# A minibinder for a Fis family transcriptional regulator

The target was a Fis family transcriptional regulator from Paraburkholderia terrae.

Target sequence: MLLPLNAAAARAQSLNYHLAFAVCRSGSGKQDNFNQLTLVMYLTWLLQQRGYGALPVERYQAAEQGIESAFVRANDCGTWELTSEAAVSFEAILALHDSQLSIVPVHLIKSAEQVLMRVVAGEIPPPIPEAS

Starting binder sequence: VKEEIEEIIDEVLDELPEDLKRVLKYAFNVIKEADDLDDQYYIKDNFLTNLKIFFIFNGLSEELFDKIEEIFEKFIEGDEDLSEAILEKIMKIR

Here is the predicted structure of the unmutated complex.
């Protein structure tokens, strides 16, 4: 379940995102950890599109490419890797996510998470624009 | 008691990978800012459950995990002086 019920639950989930990043960055990441990074990447983007934050879209695109590359590598080689370029992008994304949690009303976070669940289910396309 | 927990913190910080030290620092900040005691326990229990899973899958020391758990317990359940001493040590993490 990805829908926090209140501010404490949102903060607990943010801590889960930070743990997943640390695990992936250290080279110990597995599919579940990369899934967590994918979730925070899209959630942060969705909240930014609602007026909360101003990271360049290129940060999100680099992070998304890093996730895609990690899944391709896992499929081809059975090993998981977060590139240094993607790690830099995720540092910025996590910092913005922390800021969003300070100011975004919980009901808007829940609303964005509902959109995220539809992305995950394949009901709507990934929301980050493709690089040209 | 204060000296004892400060020694445990030093031992943890000596053994813990750098990326996890930063997560630890973030965790204490989140718990410090929680609205009430129930929220503090909820956030701690959620984090430690996930951290324990990571420790198990990566073969990290159960003793190290137990020390981390004790630090969080003392932080939440300790008096103001103890909680402040713990926080002072943790906030020195880069």
């Amino acid at each position: 379940m990805l829908l926090p019920l209140n501010a404490a639950a949102a903060r607990a989930q943010s801590l889960n995102y930070h743990l997943a990043f640390a695990v992936c960055r250290s080279g110990s990441g597995k599919q579940d950890n990369f899934n967590q990074l994918t979730l925070v990447m899209y959630l942060t983007w969705l909240l930014q599109q609602r007026g909360y934050g101003a990271l360049p879209v290129e940060r999100y695109q680099a992070a998304e490419q890093g996730i895609e590359s990690a899944f391709v590598r896992a499929n081809d080689c059975g090993t998981w890797e977060l590139t240094s370029e993607a790690a830099v992008s995720f540092e910025a994304i996590l910092a913005l996510h922390d800021s969003q949690l300070s100011i975004v009303p919980v009901h808007l976070i829940k609303s964005a998470e509902q959109v995220l669940m539809r992305v995950v289910a394949g009901e709507i396309p990934p929301p980050i624009p493709e690089a040209s | 008691v204060k000296e004892e927990i400060e020694e445990i913190i030093d031992e943890v910080l000596d053994e813990l990978p750098e990326d996890l030290k930063r997560v630890l620092k973030y965790a204490f900040n989140v718990i410090k800012e929680a609205d009430d005691l129930d929220d503090q326990y909820y956030i701690k229990d959620n984090f430690l459950t996930n951290l324990k899973i990571f420790f198990i899958f990566n073969g990290l020391s159960e003793e190290l995990f137990d020390k981390i758990e004790e630090i969080f317990e003392k932080f939440i359940e300790g008096d103001e002086d103890l909680s402040e001493a713990i926080l002072e040590k943790i906030m020195k993490i880069r």

All structures here were computed, and every effect on binding was judged from a modelled interface rather than measured.

## Trial 1: p.Asp19Ser and p.Arg22Leu

With p.Asp19Ser and p.Arg22Leu in binder helix 2, the modelled interaction got weaker, and the starting design remained the incumbent. Asp19 had rested against target Ala22, whereas the smaller serine only grazed target Ala22 and Ser26. Leucine removed the positive charge of Arg22 from beside target Arg25 but found no lasting partner. Any relief from repulsion was apparently outweighed.

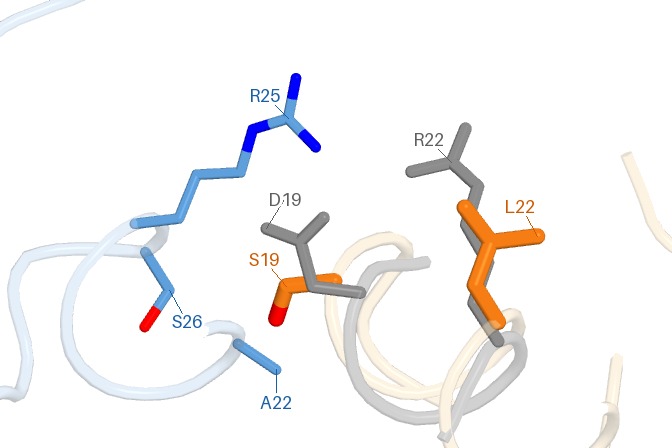
Binder p.Asp19Ser and p.Arg22Leu beside target Ala22, Arg25 and Ser26, with old side chains gray, new ones orange and target residues blue. Here and below, any dashes link polar atoms that lie close in one sampled model; some don't hold up in repeat predictions, and the text doesn't count them.

## Trial 2: p.Phe57Asn

The mutation p.Phe57Asn, in helix 3, gave a better predicted binder, which became the incumbent. Phenylalanine had made no persistent contact with the target, and asparagine just brushed Lys30 in a target loop. A small polar residue may suit this charged margin better than an aromatic ring, though so faint a contact explains little.

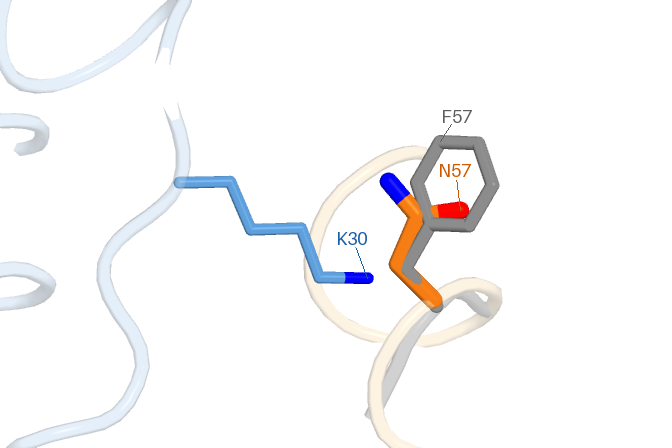
Binder p.Phe57Asn with target Lys30.

## Trial 3: p.Leu20Gly and p.Ala27Gly

A design carrying p.Leu20Gly and p.Ala27Gly was predicted to bind far worse and was discarded. Position 20 lost its light contact with target Leu19 and Ala22, and position 27 kept only a trace of its packing against target Leu15. Binder Tyr42 left target Ala12, while binder Phe54 exchanged target Ser28 for Leu19. Glycine both removes nonpolar surface and destabilizes helices, and either effect could have hurt helix 2.

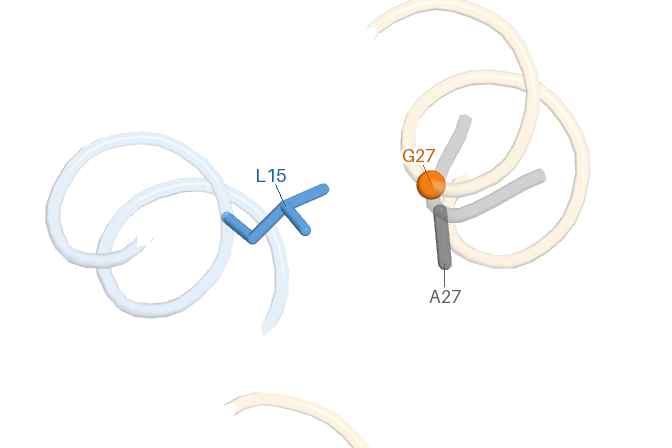
Binder p.Ala27Gly with target Leu15.

## Trial 4: p.Phe47Gly and p.Leu51Tyr

Combining p.Phe47Gly and p.Leu51Tyr in helix 3 made the modelled interaction much weaker, so neither was kept. Glycine could not replace the ring that had lain against target Leu15, although Tyr51 engaged target Leu19 more fully than leucine had. The binder settled into a different position, in which its Tyr26 lost target Asp98, its Ile43 reached target Arg11 and its Asn46 gained a backbone hydrogen bond with target Asn16. A cavity at 47, crowding at 51, or both may have driven the movement.

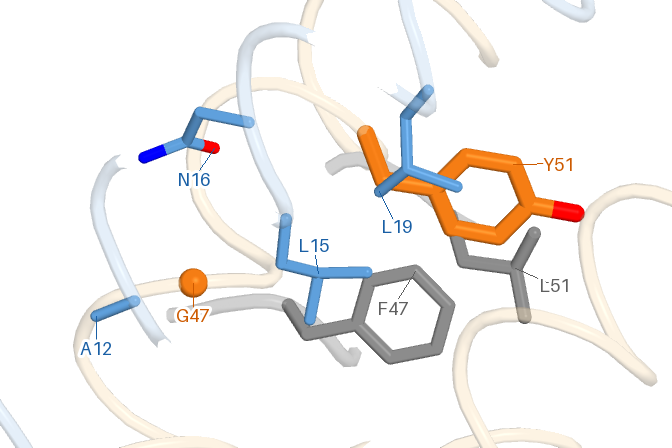
Binder p.Phe47Gly and p.Leu51Tyr with target Ala12, Leu15, Asn16 and Leu19.

## Trial 5: p.Asp19Leu

On its own, p.Asp19Leu produced a poorer predicted binder than the incumbent and was dropped. Leucine kept the aspartate's contact with target Ala22 and extended it to target Arg25 and Ser26, so broader contact brought no reward. The loss of a negative charge near target Arg25 may have mattered, but the contacts did not establish a cause.

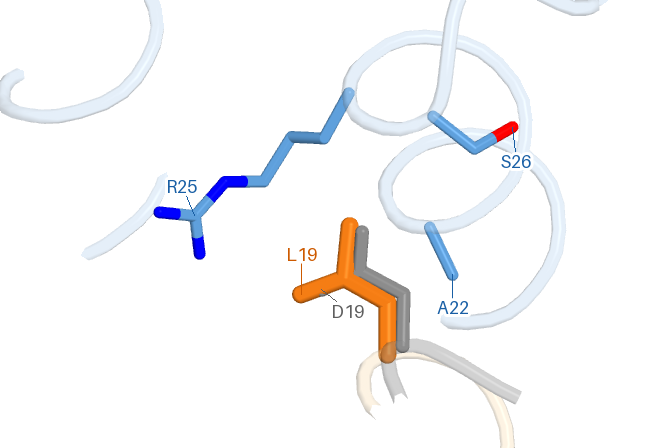
Binder p.Asp19Leu with target Ala22, Arg25 and Ser26.

## Trial 6: p.Arg22Tyr and p.Tyr26Phe

The pair p.Arg22Tyr and p.Tyr26Phe weakened the modelled interaction, leaving the incumbent in place. Tyr22 removed the charge near target Arg25 without forming a stable contact. Phe26 still lay against target Leu15, His18 and Asp98 but lacked the hydroxyl that had hydrogen-bonded to target Ser14 and Asp98. Leaving those polar groups unpartnered beside a ring was a plausible cost, though it could not be separated from the change at 22.

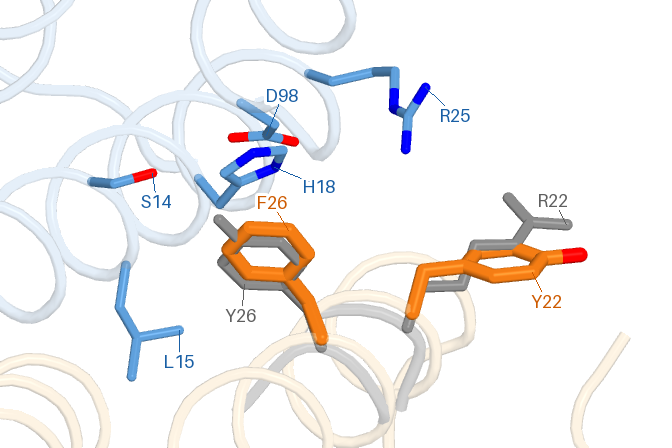
Binder p.Tyr26Phe and p.Arg22Tyr with target Ser14, Leu15, His18, Arg25 and Asp98.

## Trial 7: p.Asn50Thr and p.Asn58Leu

With p.Asn50Thr and p.Asn58Leu in helix 3, the design was predicted to bind worse and was set aside. Threonine preserved the hydrogen bond to target Asn16 and added packing against that residue and target Leu19. Leu58 pressed on target Ser28, which asparagine had only skimmed. However, binder Tyr42 lost target Ala12 and binder Phe54 lost target Ser28, suggesting that local gains came at the expense of the fit along the helix.

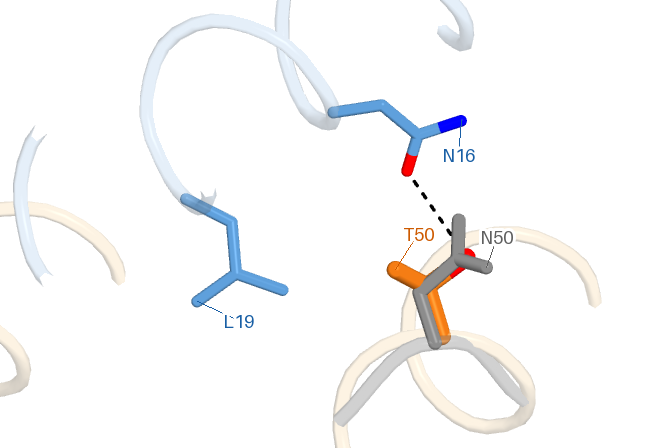
Binder p.Asn50Thr with target Asn16 and Leu19.

## Trial 8: p.Leu20Ile and p.Tyr26Arg

Introducing p.Leu20Ile and p.Tyr26Arg strengthened the modelled interaction, and both passed into the new incumbent. Ile20 remained peripheral, adding target Val23 to its light contacts with target Leu19 and Ala22. Arg26 gave up the tyrosine's hydrogen bond to target Ser14 but still lay along target Leu15 and His18, hydrogen-bonding to the histidine and forming a salt bridge with target Asp98. Binder Phe54 lost target Ser28. Arginine's aliphatic stem and charged tip seemed well matched to this mixed surface, but the gain belonged to the pair.

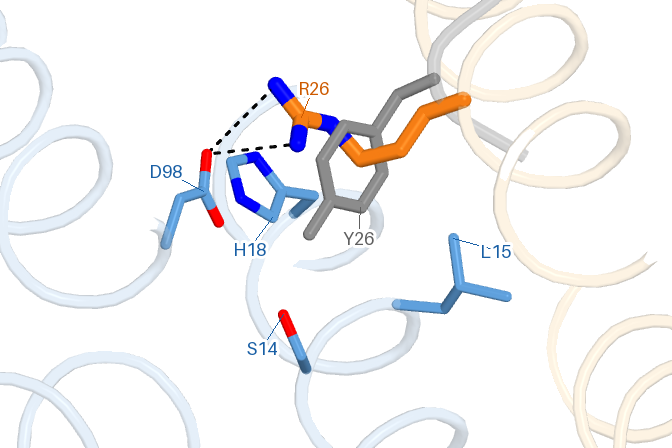
Binder p.Tyr26Arg with target Ser14, Leu15, His18 and Asp98.

## Trial 9: p.Asp19Leu

Made in the new incumbent, p.Asp19Leu left predicted binding about the same and was not adopted. Asp19 now had a salt bridge to target Arg25 as well as its contact with target Ala22. Leucine traded that bridge for packing across target Ala22, Arg25 and Ser26. The contacts did not explain why a mutation that had been costly earlier was neutral here.

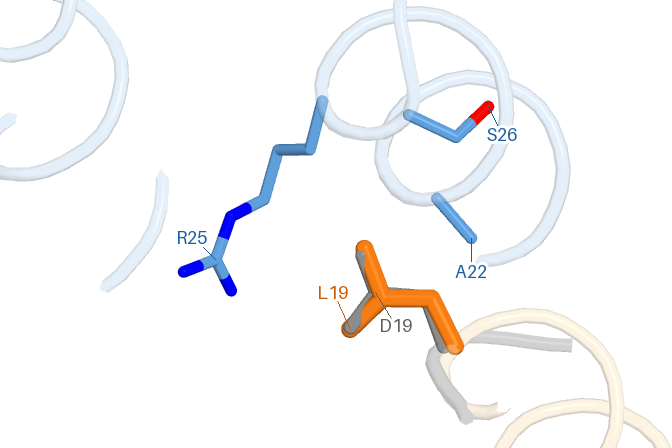
Binder p.Asp19Leu with target Ala22, Arg25 and Ser26.

## Trial 10: p.Met91Gln

The modelled interaction was essentially unchanged by p.Met91Gln, and methionine stayed. Neither side chain at this helix 5 position engaged the target, so the added polarity had nothing to act on at the interface.

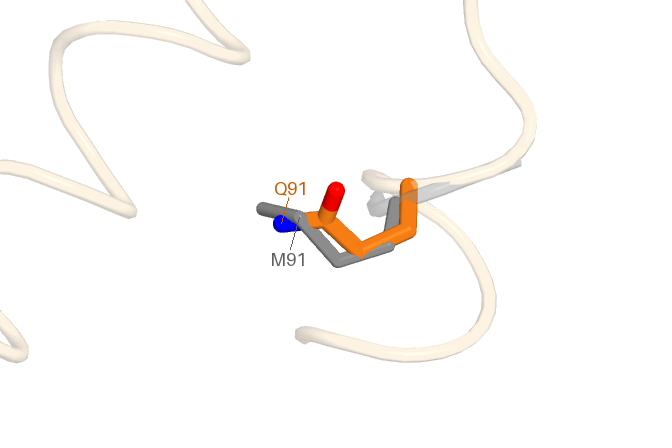
Binder p.Met91Gln, with no target residue near enough to be shown.

## Trial 11: p.Asp19Leu and p.Phe28Ile

Pairing p.Asp19Leu with p.Phe28Ile gave a predicted binder on a par with the incumbent, which was retained. Leu19 again replaced the salt bridge with packing against target Ala22, Arg25 and Ser26. Binder position 28, in helix 2, had no regular partner on the target as either phenylalanine or isoleucine.

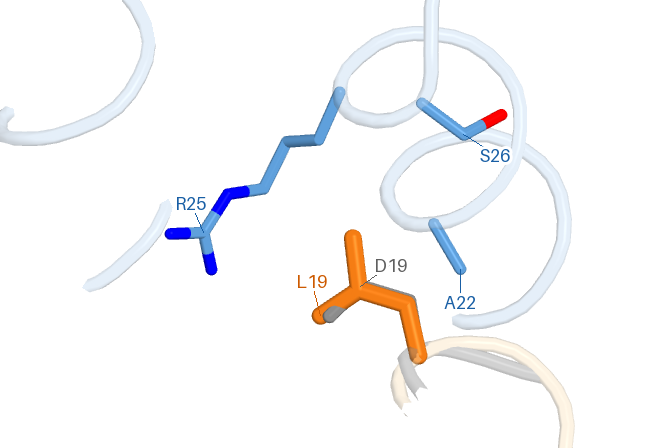
Binder p.Asp19Leu with target Ala22, Arg25 and Ser26.

## Trial 12: p.Ile43Trp and p.Asn46Ser

Together, p.Ile43Trp and p.Asn46Ser made a much poorer predicted binder and were rejected. Where isoleucine had met target Ala8, tryptophan spread over target Ala8, Arg11 and Ala12 and hydrogen-bonded to the Ala8 backbone. Ser46 kept the hydrogen bond to target Asn16 but lost the packing on target Ala12. Binder Tyr42 came away from target Ala8, while binder Asn50 drew closer to target Asn16. Alanines allow helices to approach closely, and the bulky indole may have disturbed that fit, with the shorter serine perhaps adding to the loss.

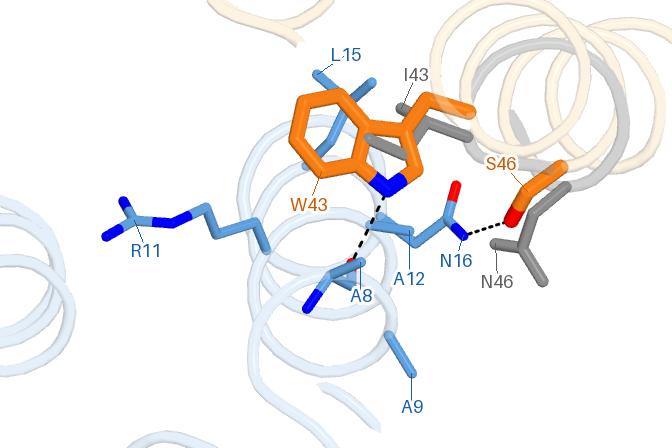
Binder p.Ile43Trp and p.Asn46Ser with target Ala8, Ala9, Arg11, Ala12, Leu15 and Asn16.

## Trial 13: p.Asn50Gln

Predicted binding held steady with p.Asn50Gln, which was not carried forward. The longer amide lost the hydrogen bond to target Asn16 and made only glancing contact with it and target Leu19. That bond therefore appeared dispensable.

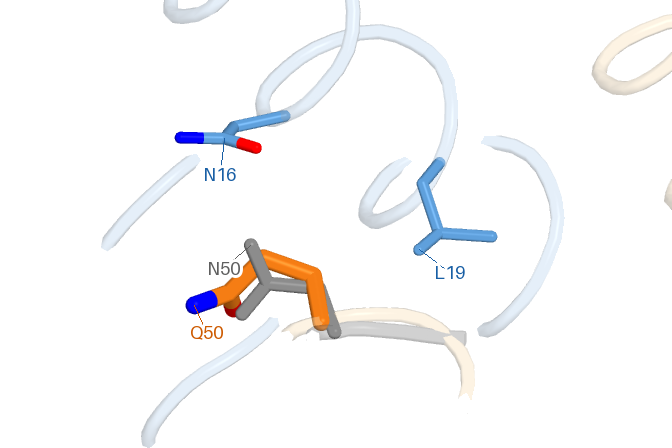
Binder p.Asn50Gln with target Asn16 and Leu19.

## Trial 14: p.Arg26Trp and p.Tyr42Glu

The modelled interaction became far weaker with p.Arg26Trp and p.Tyr42Glu, and the incumbent stood. Trp26 lay against target Leu15, His18 and Asp98 without the arginine's hydrogen bond or salt bridge. Glu42 abandoned the patch of target Ala8, Ala9 and Ala12 that tyrosine had covered, although binder Val30 gained contact with target Arg11. A carboxylate is a poor partner for methyl groups, so uncovering the patch probably contributed, but neither mutation was tested alone.

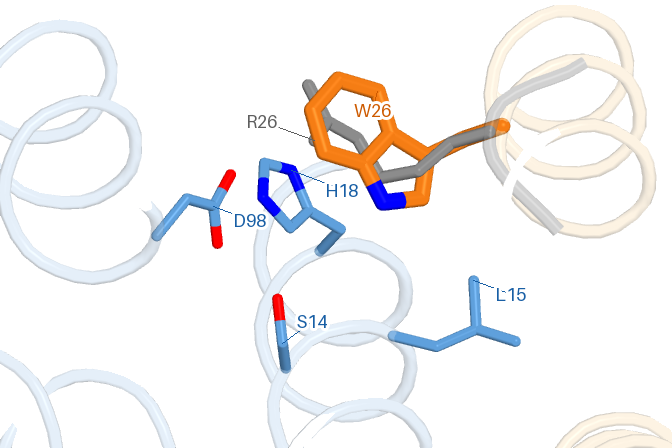
Binder p.Arg26Trp with target Ser14, Leu15, His18 and Asp98.

## Trial 15: p.Asn46Tyr and p.Phe47Leu

With p.Asn46Tyr and p.Phe47Leu, the design was predicted to bind about as well as the incumbent and did not replace it. Tyr46 covered target Ala12, Gln13 and Asn16, with its hydrogen bond going to Gln13 instead of Asn16. Leu47 only skimmed target Leu15 and Leu19, where phenylalanine had sat firmly. Binder Val30 and Asn50 gained packing against target Arg11 and Asn16, respectively. Gains and losses may have cancelled.

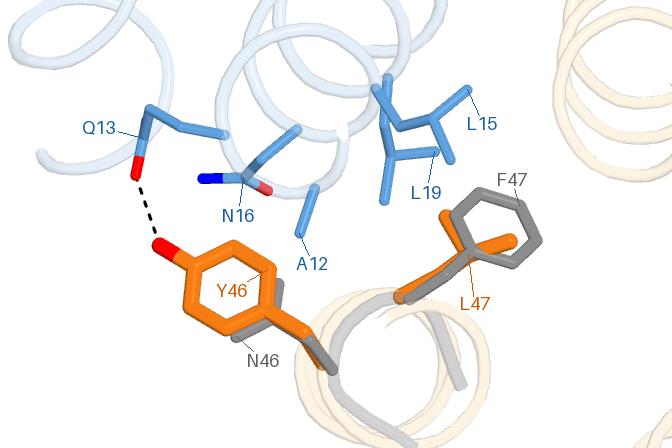
Binder p.Asn46Tyr and p.Phe47Leu with target Ala12, Gln13, Leu15, Asn16 and Leu19.

## Trial 16: p.Thr49Gly

The mutation p.Thr49Gly made no appreciable difference to the modelled interaction and was not kept. Although in helix 3, neither residue held a contact with the target. Glycine was thus tolerated at a position with no packing against the target to lose.

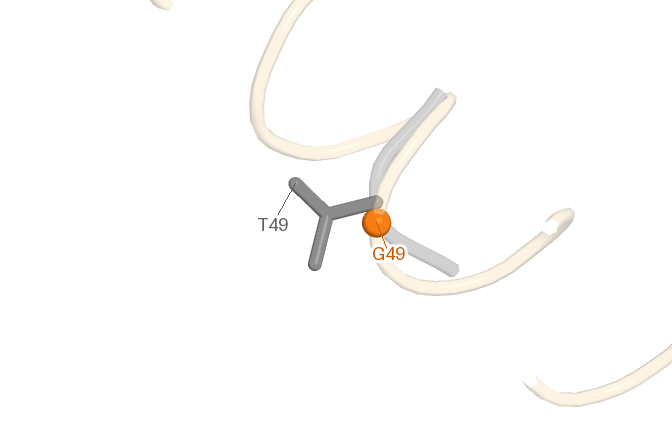
Binder p.Thr49Gly, with no target residue close enough to draw.

## Trial 17: p.Asp45Asn

After p.Asp45Asn, the design was neither a better nor a poorer predicted binder, and aspartate was retained. This helix 3 position had no consistent target partner before or after, which probably explains why its charge mattered so little.

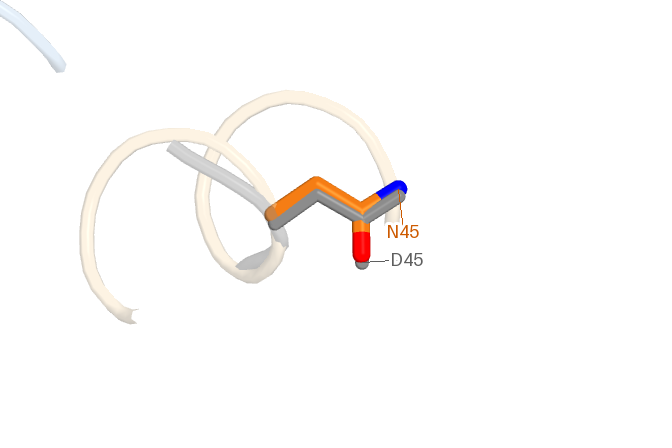
Binder p.Asp45Asn, with no target residue in drawing range.

## Trial 18: p.Arg26Leu

Predicted binding stayed level with p.Arg26Leu, so arginine remained. Leucine preserved the packing against target Leu15 and His18 while losing the hydrogen bond to His18 and the salt bridge to target Asp98. Binder Val23 picked up contact with target His18. The polar links were evidently not essential when a compact nonpolar side chain covered the site.

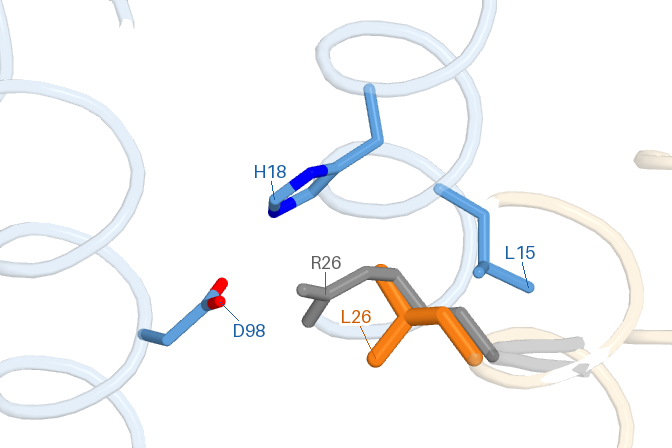
Binder p.Arg26Leu with target Leu15, His18 and Asp98.

## Trial 19: p.Arg26Glu

The charge reversal p.Arg26Glu was predicted to bind worse and was not taken up. Glutamate kept contact with target Leu15, lost target His18 and placed a negative charge near target Asp98. New contacts from binder Val23 to target His18 and binder Val30 to target Arg11 did not compensate. Since leucine had been tolerated, repulsion and reduced packing were likelier causes than the missing salt bridge.

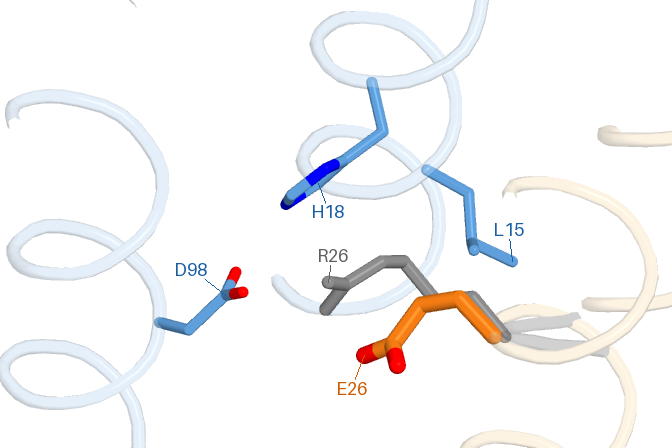
Binder p.Arg26Glu with target Leu15, His18 and Asp98.

## The resulting design

The best design was the incumbent from trial 8, carrying p.Leu20Ile, p.Tyr26Arg and p.Phe57Asn. It was a better predicted binder than the starting design, and its interface was modelled with confidence.

Final binder sequence: VKEEIEEIIDEVLDELPEDIKRVLKRAFNVIKEADDLDDQYYIKDNFLTNLKIFFINNGLSEELFDKIEEIFEKFIEGDEDLSEAILEKIMKIR

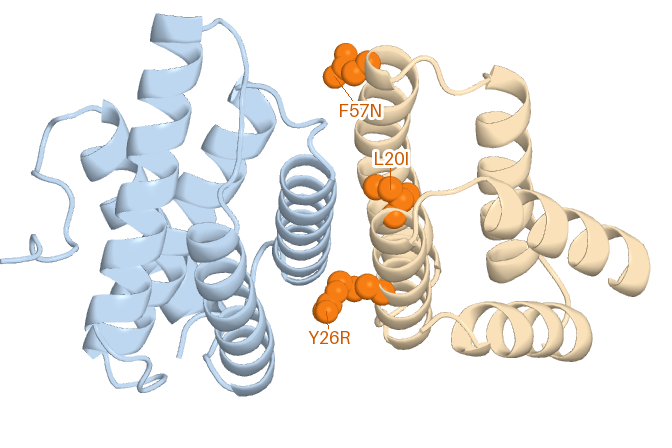
The whole final complex, with the target pale blue, the binder pale orange and side chains that differ from the start as orange spheres.

## What the target wants from a binder

The predictions favored close nonpolar packing by binder helices 2 and 3 along the target's helical surface. Binder Val23, Ala27 and Phe47 covered target Leu15 and Leu19, and binder Phe54 met target Val23. Binder Tyr42 lay over target Ala8, Ala9 and Ala12, with binder Asp39 and Ile43 also against Ala8. This arrangement argued for a broad ring at 42 and moderate bulk at 43.

At binder position 26, the predictions favored covering target Leu15 and His18 without presenting an acid to target Asp98, and arginine and leucine served about equally. Binder Asn46 and Asn50 hydrogen-bonded to target Asn16, though neither bond seemed indispensable. At the margins, binder Asp19 paired with target Arg25 and binder Asn58 with target Ser28, while asparagine was preferred to phenylalanine at 57.

The changes to avoid were glutamate at 26 and those accompanying the largest predicted losses: glycine at 20 and 27, glycine at 47 with tyrosine at 51, tryptophan at 43 with serine at 46, and tryptophan at 26 with glutamate at 42. Each of these pairs could be judged only as a whole. Added contacts were no guarantee of stronger predicted binding, especially when neighboring residues lost theirs.